# Fitting a helical minibinder to a folate pathway enzyme

The target is 2-amino-4-hydroxy-6-hydroxymethyldihydropteridine pyrophosphokinase, a folate biosynthesis enzyme, here from Bacteroidota. Its site spans strands, helices and loops, mixing nonpolar side chains with acidic ones.

Target sequence: MHTYYFLLGSNVGNRKENLTKAIDVIHKEIGTVIARSSVYETEPWGLKDQPDFYNMAIEVHSAMDPEKVFVKVKEIEQLLERENNIKWGPRSIDVDILYCDQIVMKKDHLQIPHPQIYNRNFVLIPLMEIAGDYTDPVKKHTIEEIYDACEDECEVFMLDD

Starting binder, 63 residues: SMKDEMIAEAKAEMERTRAEKAKVWAAYQASSDGVERDALLRRYGELAMHLSALFRLIFKLRR

In silico complex, binder last:
């Protein structure tokens, strides 16, 4: 049995609905969703032709190993893209594996911990909400400590439920 | 300030909640009884929700 942390992201269509659908499919196909963060919006950074991302973090307990979970994650992204009938455009949902227990893995297609954790507020803030005291297996610091040292100036806004 | 006091109180409650969540997790890992394990996971989830609520309070008070 593994503890996974995922980051979910959407910037196309009904962004909250896309996140909810992803959670439902993850619960069915990967494992039990134990906790979910609020939804956060990243402030636009000069890109006028793209909507803001909504991001959230979830904790999932699953017996599946990281390689199998990666395959399932890619299947879920493809499934939700087809349901939203979006072709030739941005994906409706991103599902990223952030952590699996204390596993450190660095392969061409899959890195755990996820390399973007350390420098991005849109990852750290939702993750702190559900896992602030979790200790990163590489940095040996808690998520809160990593956030305190992070120099990302991107503003992240909590959405109301 | 009043905001600083509210943040400090929320942080203190977060620390107590984290300690309890860790105890529940250790009990879950030590248990081989399916009914007990299910109850411990439910309590773990409730403590996680409480931590999330406290984090949201602090986040809103700072922003």

Every structure and binding outcome here is predicted by computation, not measured. Each variant is made from, and compared with, the best design so far, called the template.

## The acidic patches and their neighbours

So, E5I+R18W+S52A: good idea or bad idea for binding? Bad idea; predicted binding drops. On the binder's first helix, R18 forms a salt bridge with target E144, which tryptophan gives up while resting against target G132 and D133. On the second helix, alanine lacks the hydroxyl through which S52 hydrogen-bonds to target E129. Either loss could matter, while binder position 5 makes no lasting contact in either form.

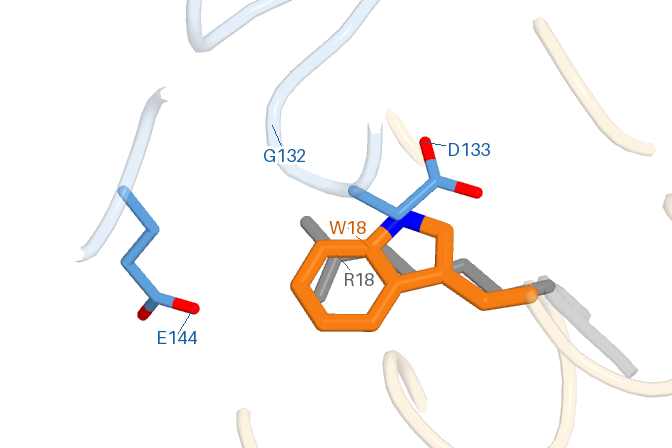
R18W beside target G132, D133 and E144, with the old side chain gray, the new one orange and target residues blue. Dashes in these pictures mark polar contacts in a single prediction; the discussion ignores those that don't recur across predictions.

Can E15D+F55K+R56M be regarded as beneficial? No, it is predicted to be highly detrimental, with no reliable placement of the binder. In the template, F55 lies against target M128 and E129, R56 pairs with the charge of E129, and E15 has no steady partner. Removing an aromatic ring and a salt bridge together may undo this patch.

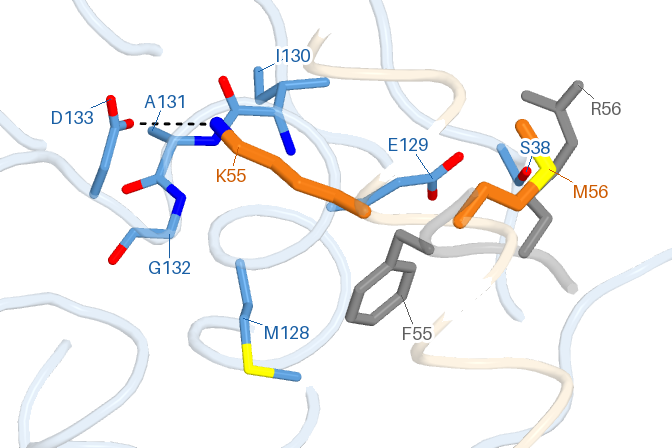
F55K+R56M near target S38, M128, E129 and I130.

Would S52M+R56V compromise the binder's hold? Yes, severely, according to the prediction, which settles on no clear arrangement. Binder S52 and R56 both make polar contacts with target E129. Neither replacement can do so, which plausibly leaves that carboxylate short of partners.

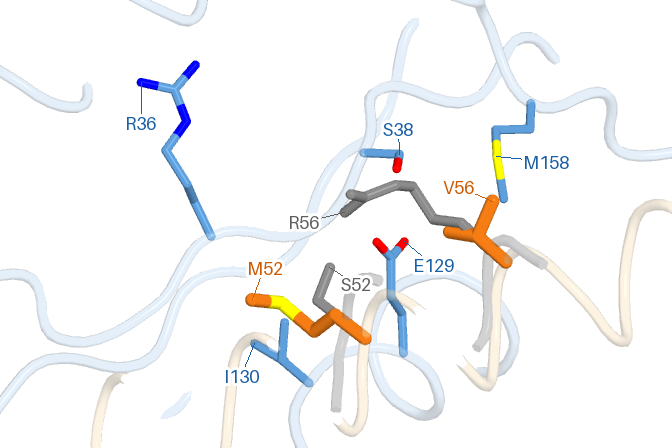
S52M+R56V near target S38, E129 and M158.

What happens to predicted affinity with L41F+F55N? It falls steeply, and the binding mode becomes uncertain. Binder L41 only grazes target H61, whereas F55 covers target M128 and E129. Replacing that ring with a small amide is the likelier cause, though the changes are not separated.

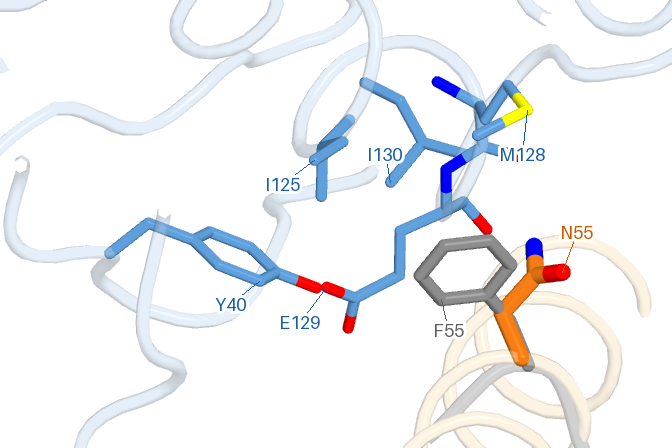
F55N laid onto the template's pose, near target I125, M128 and E129.

## Along the target's strands

Would K21F+W25N make a stronger or a weaker candidate? Much weaker, the prediction suggests, with no dependable docking. Binder W25 normally leans on target H61, and K21 brushes target I130. Asparagine probably cannot replace the broad face of tryptophan, but the lost lysine may count too.

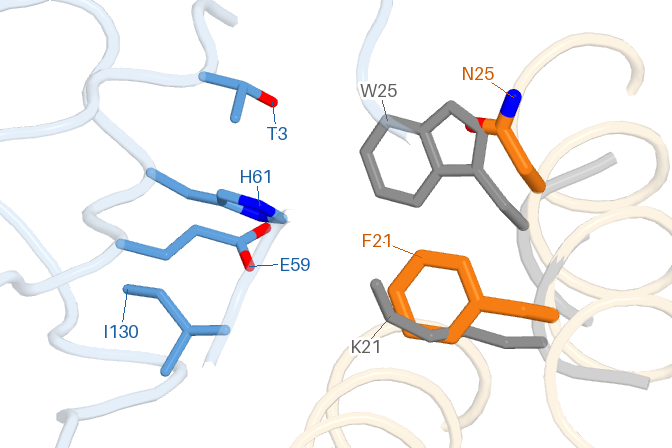
K21F+W25N near target T3, E59, H61 and I130.

Does M14Q+G45I bring a gain in affinity? Yes, predicted affinity improves. Binder position 14 skims target E144 before and after. At binder position 45, glycine hardly reaches target I34, while isoleucine packs against it. That nonpolar contact is a plausible explanation, perhaps helped by removing a flexible glycine from a helix. Both changes enter the template.

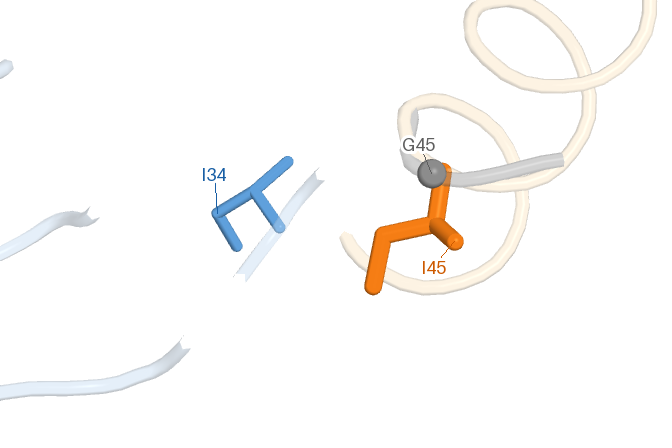
G45I beside target I34.

## Across the middle to the nonpolar patch

How about R18W+A48K+S52A, good idea or bad? Bad; modelled binding drops sharply, and the binder sits differently. Its R18 bridge to target E144 and S52 hydrogen bond to target E129 are gone. Binder W18 now meets target C154, E155 and F157, and A52 meets target Y147. Binder position 48, once just touching target A35, hydrogen-bonds to the backbone of target D148 and C150. New contacts need not mean a better interface.

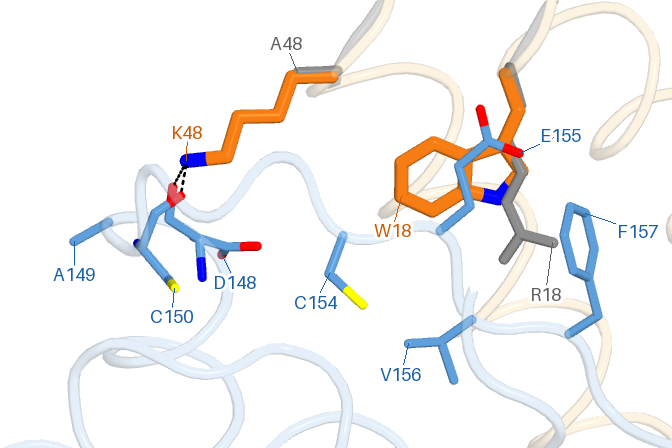
R18W+A48K near target D148, C150, C154 and F157, with the old binder laid onto the new pose.

Is L51V+F59V+K60G beneficial for engaging the target? No, the computed effect is very harmful. Binder F59 spans target Y40, I125 and M158, but valine reaches only M158. Binder position 51 stays marginal, and G60 loses lysine's light touch on target M158 and D160. Binder F55 picks up target M158, while R56 stops packing against target E129. Poorer coverage of the nonpolar patch seems a likely cost.

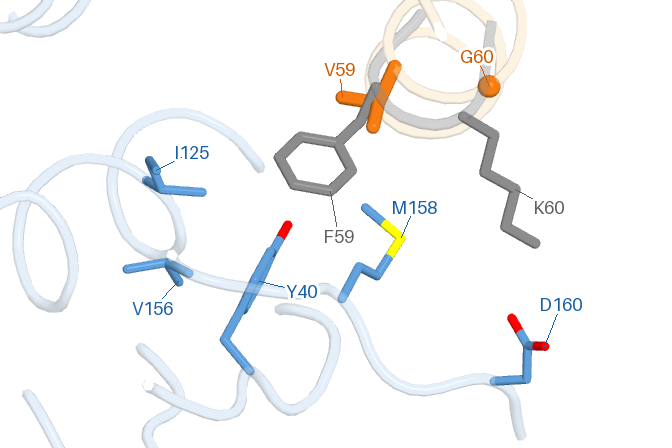
F59V+K60G near target Y40, I125, M158 and D160.

Is F55R+K60W likely to loosen the binder's grip? Yes, the predicted grip is far weaker, and the pose changes. The template's F55 sits on target I125, M128 and E129. Arginine instead bridges to target E59 and D133 and hydrogen-bonds to target Y5, while binder W60 rests on target M158. These gains apparently cannot repay the loss of the original fit.

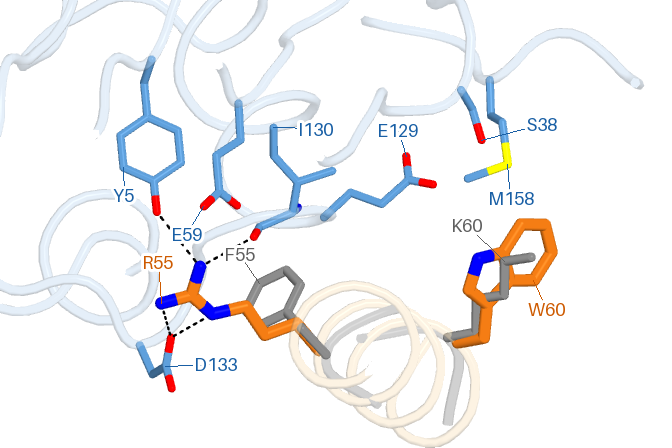
F55R+K60W near target Y5, E59, D133 and M158, with the old binder laid onto the new pose.

How does predicted affinity respond to R18F+L51F+F55G? It plunges, and no trustworthy complex emerges. The binder loses both its R18 salt bridge and its F55 side chain. A new ring at position 51, which previously only grazes target E129, does not rescue the combination.

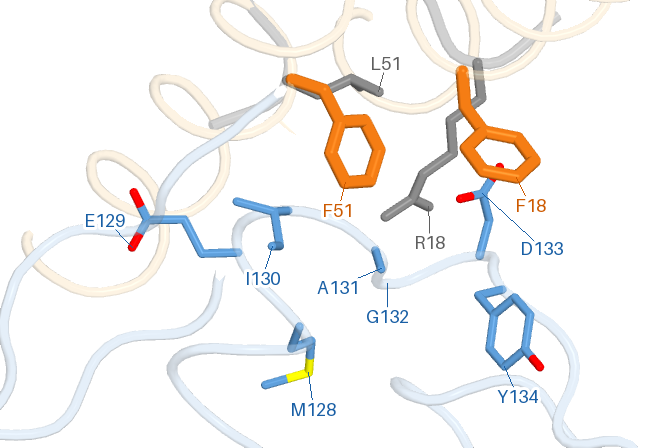
R18F+L51F laid onto the template's pose, near target E129, G132 and D133.

Is S52H+R56Q a stronger or a weaker candidate? Far weaker, by prediction. Binder H52 touches target E129 and I130 without serine's hydrogen bond. Binder Q56 keeps contact with target M158 and hydrogen-bonds to target S38 and E129, but cannot form a salt bridge. Polarity alone seems insufficient here; size and charge may both matter.

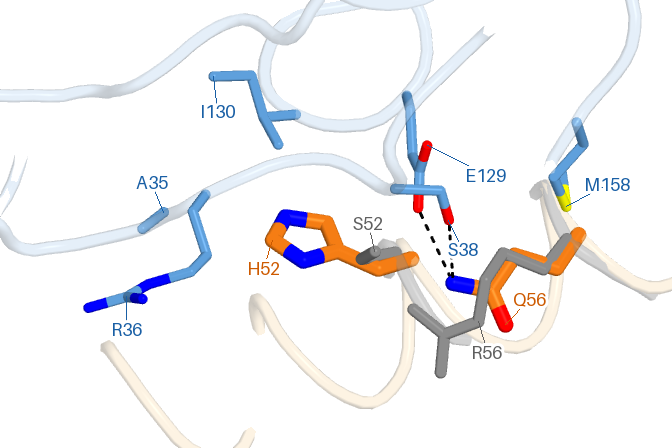
S52H+R56Q near target S38, E129, I130 and M158.

Do we gain affinity with F59L+R63L? No, predicted affinity is greatly reduced. Like valine, leucine at binder position 59 keeps target M158 but loses Y40 and I125. Binder position 63 loses a faint contact with target V156, while K60 settles against target M158. The patch seems to need the reach of a ring as well as nonpolar character.

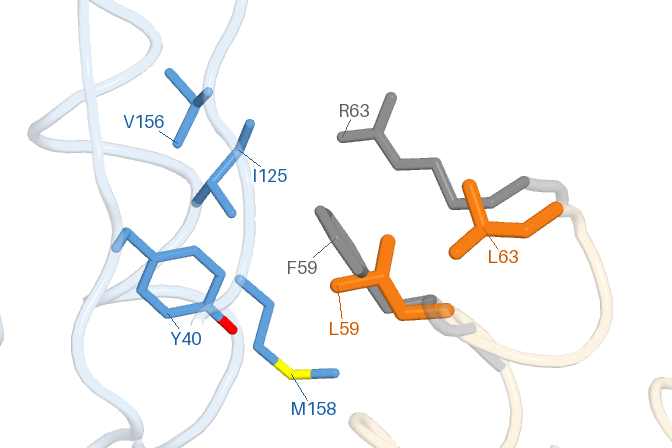
F59L+R63L near target Y40, I125, V156 and M158.

## The target's loop and the surrounding face

Is R18Q+R56L a good idea for binding? No; predicted binding falls a long way. Binder Q18 still touches target D133, and L56 still touches target E129 and M158, but both salt bridges vanish. Binder K11 gains a bridge to target E144 and K60 gains packing on target M158, while binder I45 and F59 lose target I34 and M158, respectively. Keeping the same neighbours apparently does not replace the charge pairing.

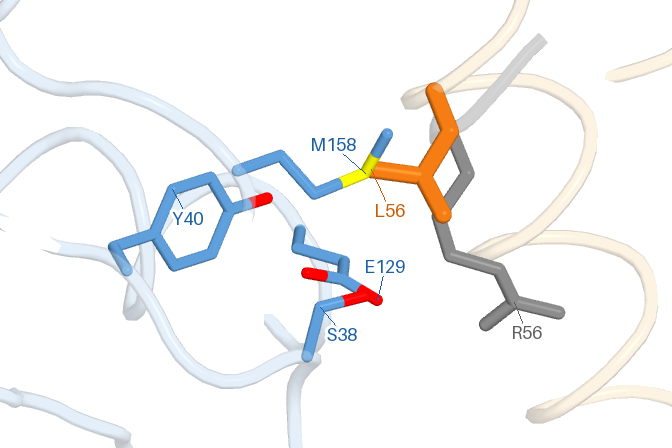
R56L near target S38, Y40, E129 and M158.

Can we count Q14N+R18Y+F59V as beneficial? No, it is strongly detrimental in the model. Binder N14 no longer reaches target E144, and Y18 lies on target G132 and D133 without a salt bridge. Binder V59 again misses target Y40 and I125, a recurring suspect. New contacts from binder K21 to target D133 and from K60 to target M158 do not compensate.

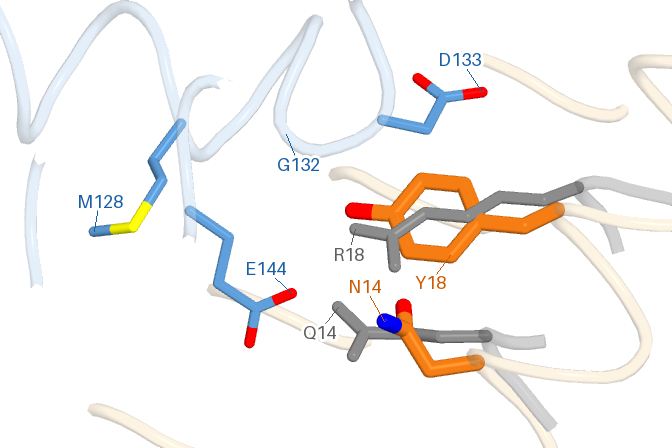
Q14N+R18Y near target G132, D133 and E144.

Would S52H+F59I weaken the hold on the target? Yes, the expected hold is much poorer, with no convincing placement. The template's serine bond to target E129 and its ring across target Y40, I125 and M158 are both removed, and either loss could be responsible.

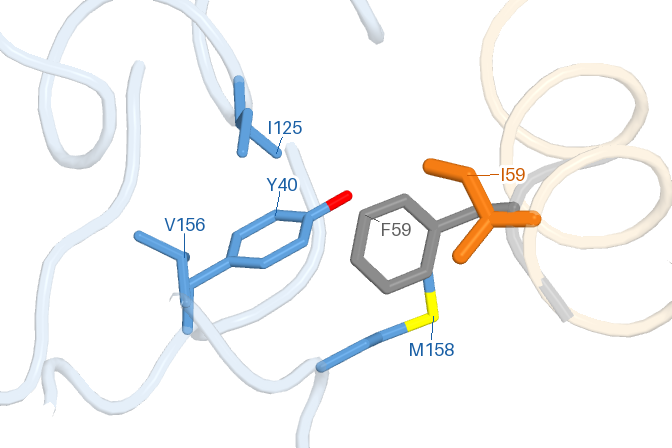
F59I laid onto the template's pose, near target Y40, I125 and M158.

Where does Q14N+R18N+K60Y take predicted affinity? Sharply down. Binder N18 hydrogen-bonds to target D133 but gives up the bridge to target E144, while N14 and Y60 lose what were only glancing contacts. These modest differences do not fully explain so large a fall.

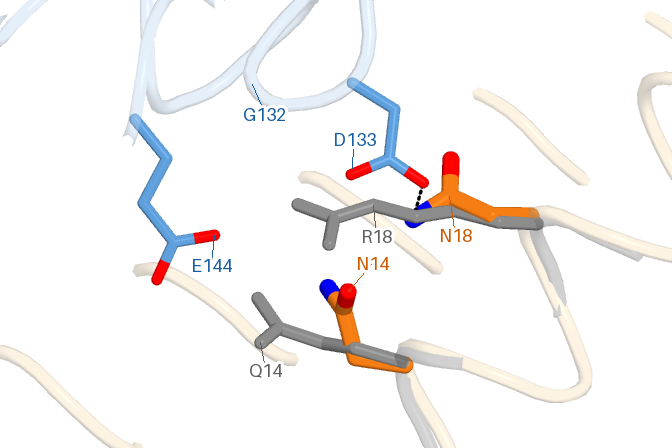
Q14N+R18N near target G132, D133 and E144.

Does Q14H+I45N give a stronger or a weaker candidate? A far weaker one in the prediction, whose position on the target is unresolved. Binder Q14 has little contact with target E144 to lose, but I45 packs against target I34. A polar amide is presumably a poor partner for that hydrocarbon side chain.

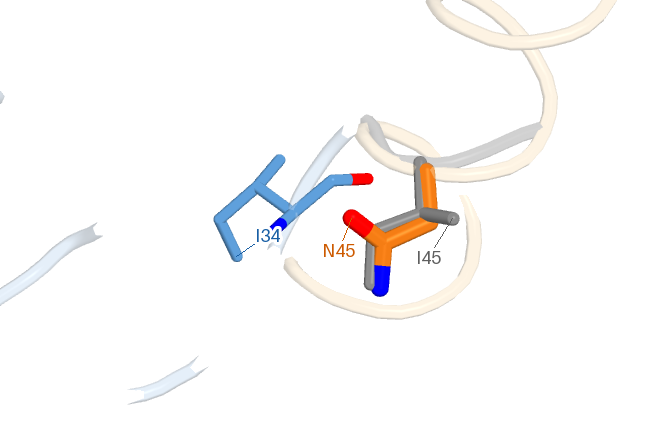
I45N laid onto the template's pose, beside target I34.

Does R18W+V35E+A48K bring a gain in affinity? Yes, predicted affinity improves, and all three changes enter the template. Binder W18 trades a salt bridge for packing across target G132, D133 and E144. Where alanine only brushes target A35, binder K48 packs against it, pairs with target E59 and hydrogen-bonds to the backbone of target I130. Binder K11 and K21 gain bridges to target E144 and D133, respectively, while position 35 stays out of steady contact.

The unsuccessful R18W+A48K+S52A variant shares two of these changes. The contrast suggests that keeping binder S52 matters, although V35E also differs.

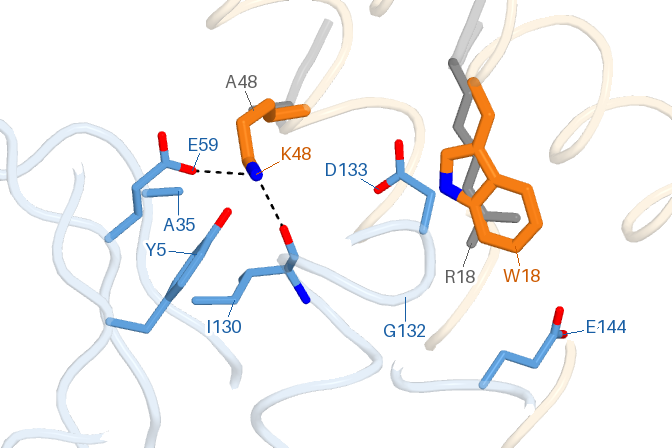
R18W+A48K near target A35, E59, I130, G132, D133 and E144.

## The whole interface

The best design carries M14Q+R18W+V35E+G45I+A48K. It is predicted to bind far better than the start, with a confidently modelled interface.

Final sequence: SMKDEMIAEAKAEQERTWAEKAKVWAAYQASSDGEERDALLRRYIELKMHLSALFRLIFKLRR

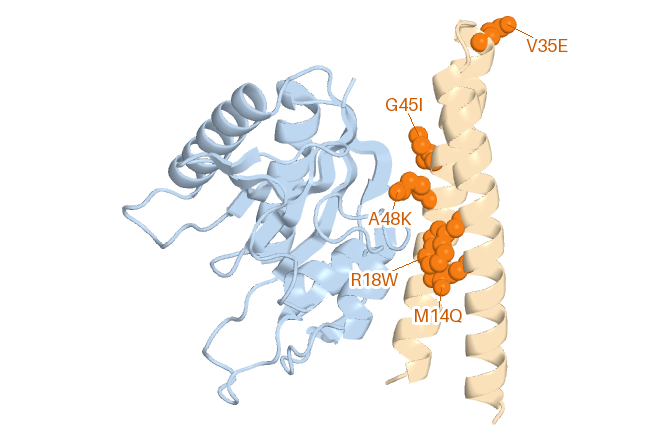
The whole final complex, with the target pale blue, the binder pale orange and side chains that differ from the start as orange spheres.

What does this target want? The predictions favor phenylalanines at binder positions 55 and 59, covering target Y40, I125, M128 and M158 between them. Beside target E129, they favor a small hydrogen-bonding serine at binder position 52 and a positive arginine at 56. Along the strands, the favored binder offers nonpolar I45 to target I34, aromatic W25 to target H61, and both the Y44 hydroxyl and the long, positive K48 to target E59. Binder position 18 can be arginine or, in the final setting, tryptophan, with binder K11 and K21 pairing with the nearby acids.

Because every variant combines changes, these preferences remain inferences. The predictions argue against shrinking or charging the two phenylalanines, stripping target E129 of its polar partners, or putting small polar side chains at binder positions 25 and 45.